Side-chain changes in a minibinder against a bacterial acetyltransferase

Target, L-methionine sulfoximine/L-methionine sulfone acetyltransferase: MNDPDLSQRSSSTPVIREATVEDALPIARVWVDTWRSVYAGIMPAEYLAGLAYDERAQRIREILETNADFGRFFLVAERNGEIVGFAFGGPERTGDEVYKGEIYAIYILPAYQRQGLGRKLIGASVRRLRQAGVETLLIWVLSANPYRRFYEVLGGQRVREREVEIGGISLPAVGYGWSDLQTLVDL

Starting binder, 63 residues: MWIELQRDEEVGYRVFLYERGGKISYRIMYKDDYFDVRIRERFKTLEEVLRFAERLERAYERR

The binder's fourth strand pairs with the target's backbone at Glu163 and Glu165. The preceding binder loop reaches a largely aromatic target patch around Trp31, Phe88 and Tyr104, while the binder's third strand and helix meet the target loop from Arg93 to Gly95.

Every structure and outcome here reflects a computed view of the interface, not a laboratory measurement. Each trial changes the template, meaning the best binder so far.

Trial 1. Problem: Binder Arg38 pairs with the backbone of target Glu165, and binder Arg55, on the helix, hydrogen-bonds to target Thr94 and Gly95. Determine whether predicted binding rises after R38H+R55E. Solution: No, it falls. His38 preserves the pairing, but Glu55 rests against the target loop without those hydrogen bonds. A negative charge near target Glu97 may also be unfavorable.

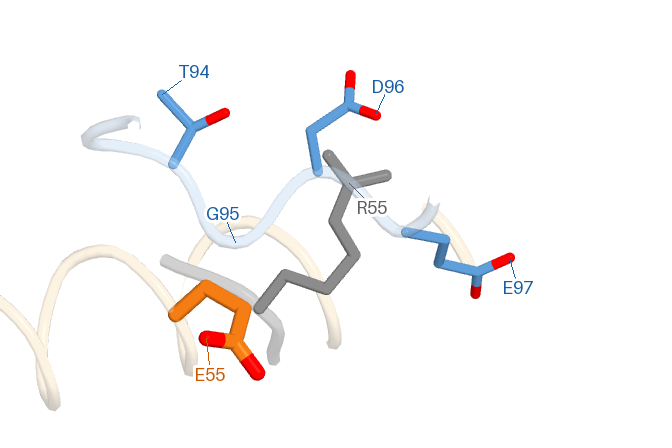
R55E beside target Thr94, Gly95, Asp96 and Glu97, with the old side chain gray, the new one orange and target residues blue. Only one of the repeated predictions is pictured each time, with dashes for its possible hydrogen bonds; the discussion ignores those that don't recur across predictions.

Trial 2. Problem: Binder Asp32 forms a salt bridge with target Arg93, while binder Arg38 and Leu56 meet target Glu165 and Thr94, respectively. Does D32Y+R38V+L56N reduce predicted affinity? Solution: Yes, sharply. The binder can no longer be placed reliably, so its contacts are unknown. Removing the salt bridge's acid is one possible cause.

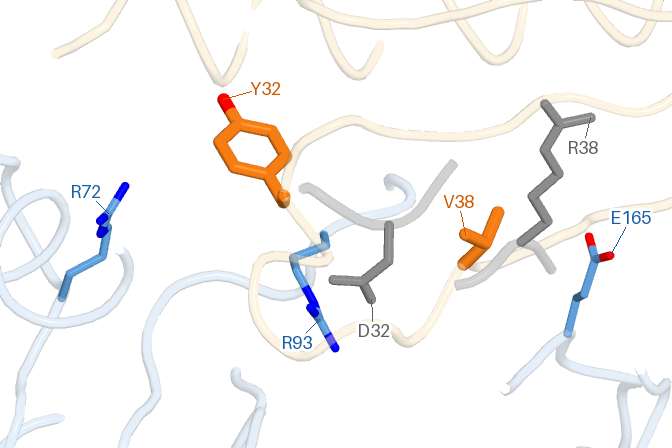
R38V and D32Y with target Arg72, Arg93 and Glu165.

Trial 3. Problem: Binder Ile3, on the first strand, has no lasting target contact, and the loop's Asp33 grazes target Arg93. Describe how predicted affinity responds to I3T+D33E. Solution: It rises, and this variant becomes the template. Thr3 also lacks a steady partner, while Glu33 brushes target Arg59 and Arg93. These faint contacts do not explain the gain.

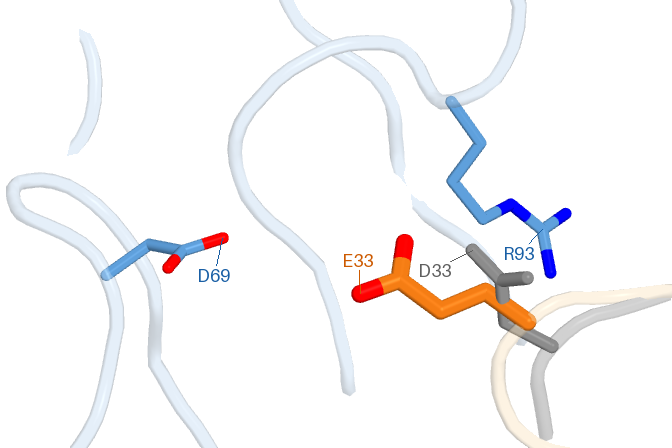
D33E with target Asp69 and Arg93.

Trial 4. Problem: In the binder loop, Tyr34 nestles against target Ile63, Phe88, Arg93 and Tyr104; binder Leu56 touches target Thr94. Would Y34V+L56Q likely compromise the binder's hold? Solution: Yes, the predicted hold is much weaker. Val34 touches target Trp31, Phe88 and Tyr104 but misses Ile63 and Arg93, and binder Gln56 scarcely reaches target Thr94. Valine is probably too small to span the patch.

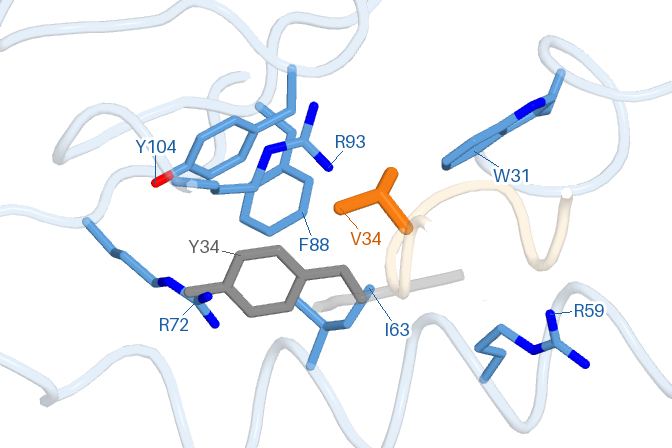
Y34V with target Trp31, Arg59, Ile63, Arg72, Phe88, Arg93 and Tyr104.

Trial 5. Problem: On the binder's fourth strand, Glu41 lies against target Arg162; on its helix, Ala59 skims the target's Thr94 loop. How is modelled binding affected by E41Y+A59V? Solution: Positively, and both changes enter the template. Tyr41 contacts target Trp140 as well as Arg162, and binder Val59 settles against target Arg93 and Thr94. Fuller packing at either position could account for the gain.

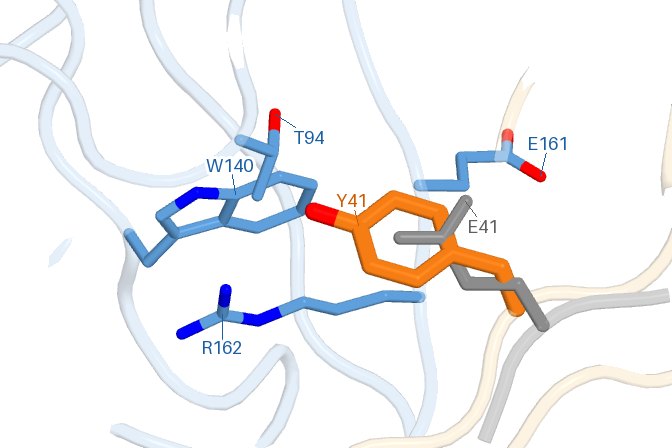
E41Y with target Thr94, Trp140, Glu161 and Arg162.

Trial 6. Problem: On the binder's strands, Tyr30 grazes target Thr94 and Arg162, and Ile39 rests on target Arg162 and Val164. Does Y30W+I39V represent an improvement in predicted binding? Solution: No, it is about the same, so the template stays. Trp30 sits more fully against target Thr94, and Val39 keeps isoleucine's partners, suggesting that the smaller branched side chain suffices.

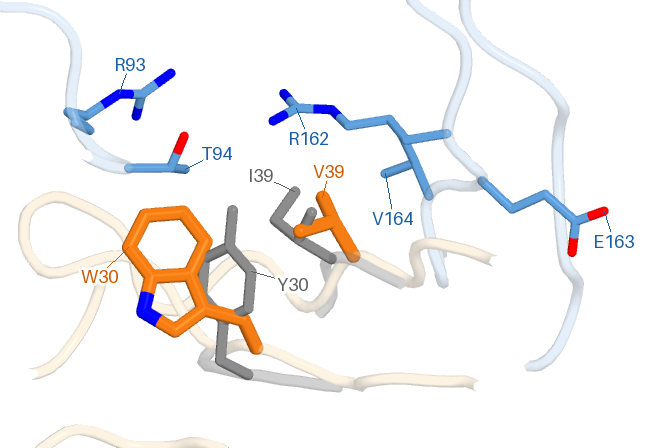
I39V and Y30W with target Arg93, Thr94, Arg162, Glu163 and Val164.

Trial 7. Problem: Binder Tyr41 contacts target Trp140 and Arg162, and binder Phe52, on the helix, covers target Thr94. Determine whether predicted binding rises after Y41S+F52Y. Solution: No, it falls steeply, and no dependable arrangement emerges. Serine may sacrifice packing, or the added hydroxyl at position 52 may fit poorly.

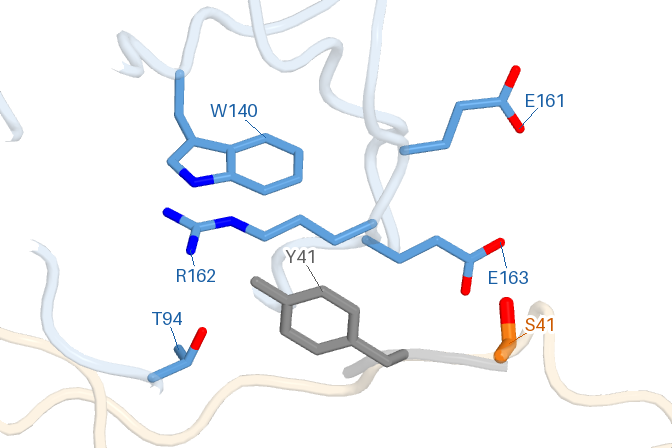
Y41S laid onto the template's pose, with target Thr94, Trp140, Glu161, Arg162 and Glu163.

Trial 8. Problem: Binder Phe35 touches target Trp31 and Tyr104, binder Val37 meets target Val164 and Ile166, and binder Tyr41 meets target Trp140 and Arg162. Does F35N+V37T+Y41E reduce predicted affinity? Solution: Yes, greatly. The binder's position becomes too uncertain to assign contacts. Making these packing residues more polar together probably removes too much hydrophobic surface.

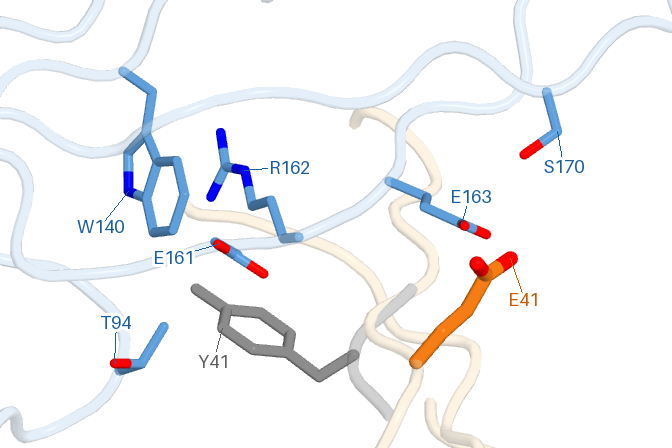
Y41E laid onto the template's pose, with target Thr94, Trp140, Glu161, Arg162, Glu163 and Ser170.

Trial 9. Problem: Binder Glu33 makes a backbone hydrogen bond to target Arg59, while binder Asp36 has no regular partner. Describe how predicted affinity responds to E33D+D36E. Solution: It holds about steady, and neither change is kept. Asp33 and Glu36 only brush target Arg93 and Tyr47, respectively, so acid length seems to matter little here.

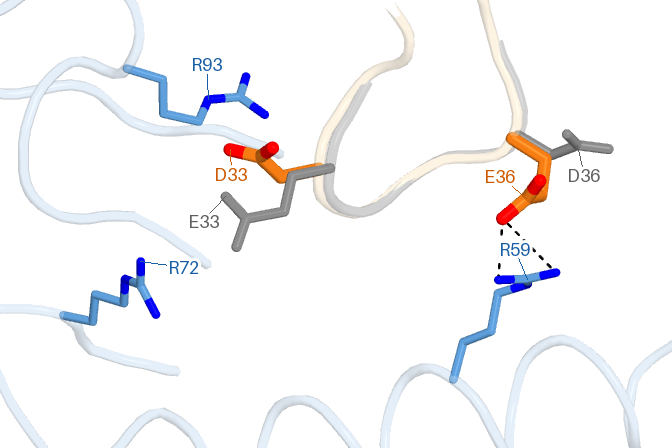
E33D and D36E with target Arg59, Arg72 and Arg93.

Trial 10. Problem: Binder Tyr34 sits in the aromatic patch and hydrogen-bonds to target Arg72; binder Phe52 covers target Thr94. Would Y34F+F52E likely compromise the binder's hold? Solution: Yes, the predicted loss is severe, leaving no trustworthy placement. Phenylalanine lacks tyrosine's hydrogen-bonding hydroxyl, and glutamate replaces a packing ring with a charge. Either could be responsible.

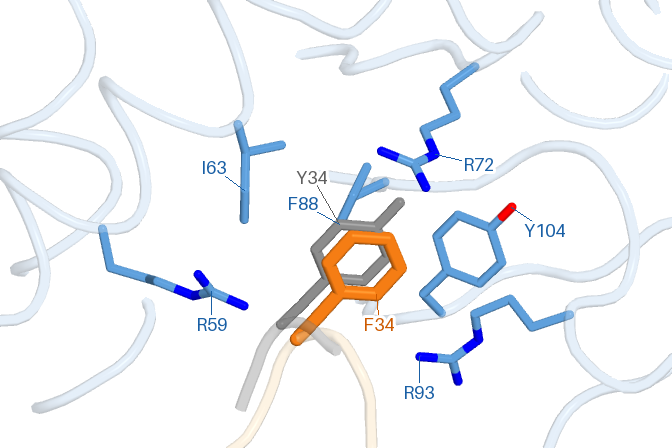
Y34F with target Arg59, Ile63, Arg72, Phe88, Arg93 and Tyr104.

Trial 11. Problem: Binder Phe35 touches target Trp31 and Tyr104, while binder Tyr30 and Ile39 sit as in trial 6. How is modelled binding affected by Y30W+F35H+I39V? Solution: Positively, and all three join the template. His35 lies against target Trp31 and Trp35 and hydrogen-bonds to the backbone of target Tyr104. Since the other two changes are neutral in trial 6, F35H appears decisive, probably because its compact ring combines packing with hydrogen bonding.

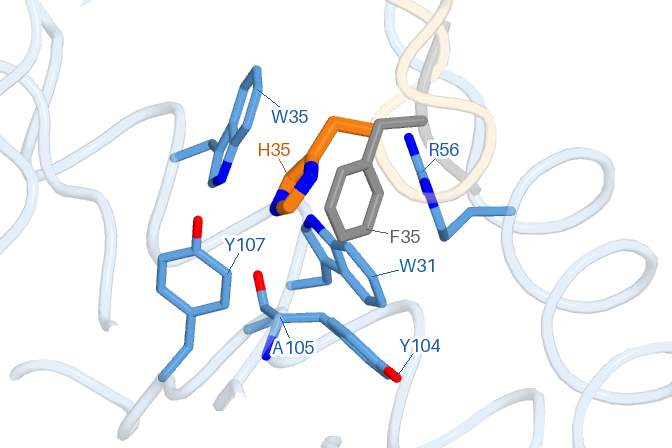
F35H with target Trp31, Trp35, Arg56, Tyr104, Ala105 and Tyr107.

Trial 12. Problem: Binder Tyr34 spans the aromatic patch, binder Arg40 bonds with target Glu163, Glu165 and Ser170, and binder Tyr41 meets target Trp140 and Arg162. Does Y34N+R40M+Y41W represent an improvement in predicted binding? Solution: No, a regression. Asn34 retains packing only with target Phe88, and Met40 keeps the backbone pairing but loses the salt bridge to target Glu165 and the bond to Ser170. Trp41 still packs, without tyrosine's hydrogen bond. Any of these losses may contribute.

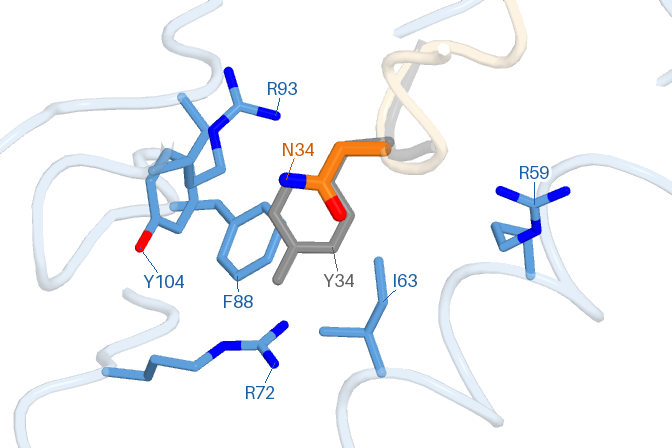
Y34N with target Arg59, Ile63, Arg72, Phe88, Arg93 and Tyr104.

Trial 13. Problem: Binder His35 engages target Trp31, Trp35 and Tyr104, and binder Tyr41 engages target Trp140 and Arg162. Determine whether predicted binding rises after H35Y+Y41E. Solution: No, it falls. Tyr35 keeps histidine's contacts and adds target Tyr107, while Glu41 loses target Trp140 and the hydrogen bond to Arg162. Contacts alone do not settle which change is costly.

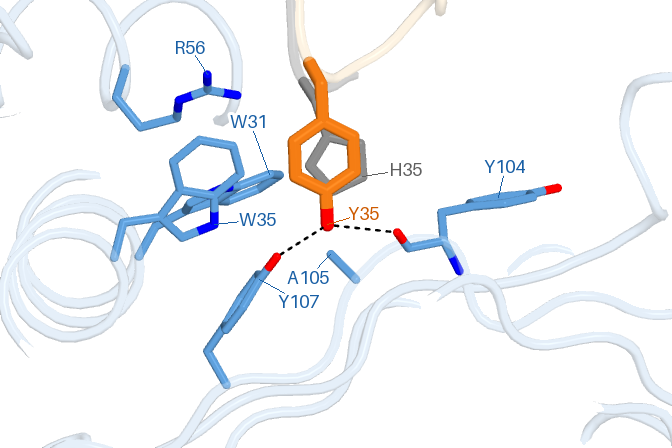
H35Y with target Trp31, Trp35, Arg56, Tyr104, Ala105 and Tyr107.

Trial 14. Problem: Binder His35 bonds to the backbone of target Tyr104, and binder Val39 rests on target Arg162 and Val164. Does H35W+V39K reduce predicted affinity? Solution: Yes, it does. The new tryptophan touches target Trp31, Ile63 and Phe88 without that bond, and Lys39 brings a positive charge close to target Arg93. Both bulk and repulsion are plausible causes.

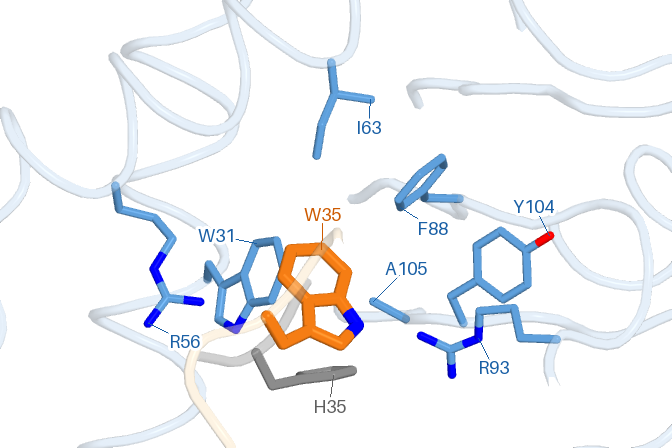
H35W with target Trp31, Arg56, Ile63, Phe88, Arg93, Tyr104 and Ala105.

Trial 15. Problem: Binder Glu33 skims target Arg59, and binder Leu56 leans on target Thr94. Describe how predicted affinity responds to E33I+L56I. Solution: It stays roughly level, and the template stands. Each isoleucine keeps its predecessor's contact, suggesting that position 33 is peripheral and position 56 accepts a similar hydrophobic shape.

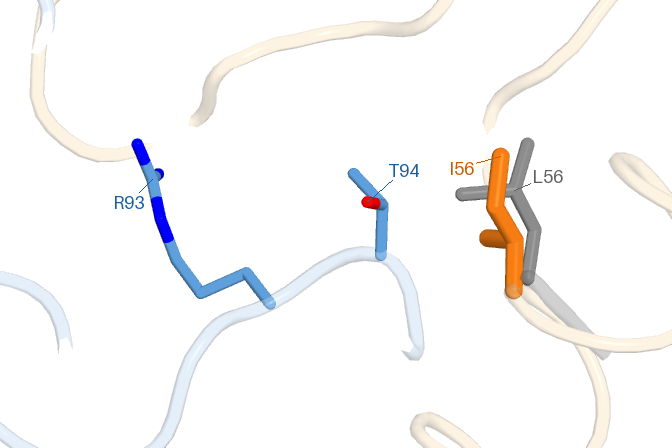
L56I with target Arg93 and Thr94.

Trial 16. Problem: Binder Asp8 has no stable target contact, binder Trp30 covers target Arg93 and Thr94, and binder Tyr41 meets target Trp140 and Arg162. Would D8N+W30H+Y41E likely compromise the binder's hold? Solution: Unlikely; the predicted hold is similar, and the template stays. His30 only grazes target Thr94, and Glu41 touches only target Arg162. The lost packing is evidently tolerated, which suggests that H35Y contributes to the decline in trial 13.

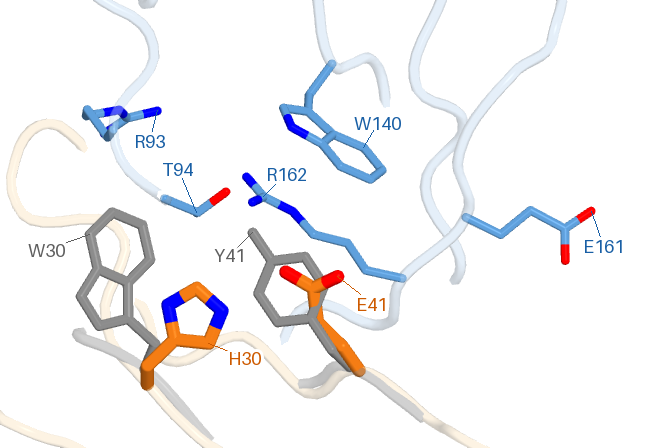
Y41E and W30H with target Arg93, Thr94, Trp140, Glu161 and Arg162.

Trial 17. Problem: Binder Glu33 skims target Arg59, and binder Tyr41 rests on target Trp140 and Arg162, hydrogen-bonding to the latter. Does E33K+Y41F represent an improvement in predicted binding? Solution: No, it is neither clearly better nor worse, and neither change is kept. Lys33 makes a backbone hydrogen bond to target Arg59, and Phe41 preserves the ring's packing, so this hydroxyl seems dispensable.

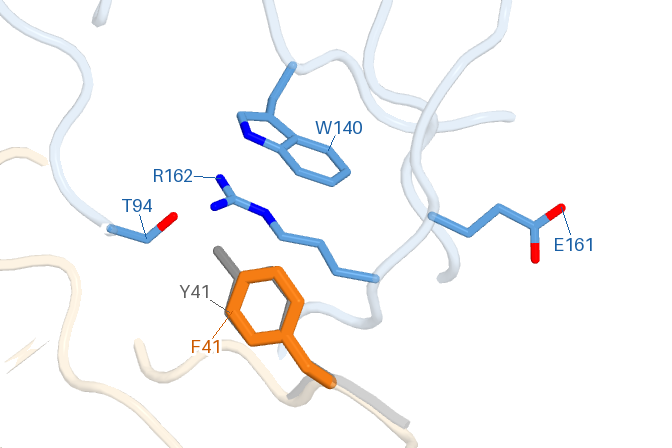
Y41F with target Thr94, Trp140, Glu161 and Arg162.

The best design comes from trial 11 and carries I3T+Y30W+D33E+F35H+I39V+E41Y+A59V. Its interface is confidently modelled, and its predicted binding is far better than the starting binder's.

Final binder: MWTELQRDEEVGYRVFLYERGGKISYRIMWKDEYHDVRVRYRFKTLEEVLRFAERLERVYERR

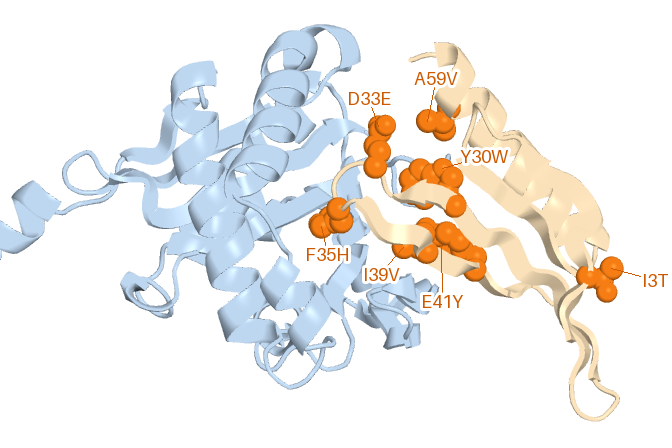
The final complex, with the target pale blue, the binder pale orange and side chains that differ from the start as orange spheres.

Against this target, the predictions favor a binder loop with Tyr34 spanning the aromatic patch and His35 bonding to the backbone of target Tyr104. Along the paired strand, they favor small hydrophobic residues at binder positions 37 and 39, and Arg40 opposite target Glu165. A ring at binder position 41 reaches target Trp140 but is not essential. Around target Arg93 and Thr94, the favored binder offers Asp32, Arg55 and hydrophobic side chains at 52, 56 and 59, while position 33 tolerates varied chemistry.

The predictions discourage small residues at binder position 34, rings bulkier than histidine at 35, positive charge at 39, acids at 52 or 55, and polar residues at 56. Most of these warnings come from combined changes, so each remains an inference.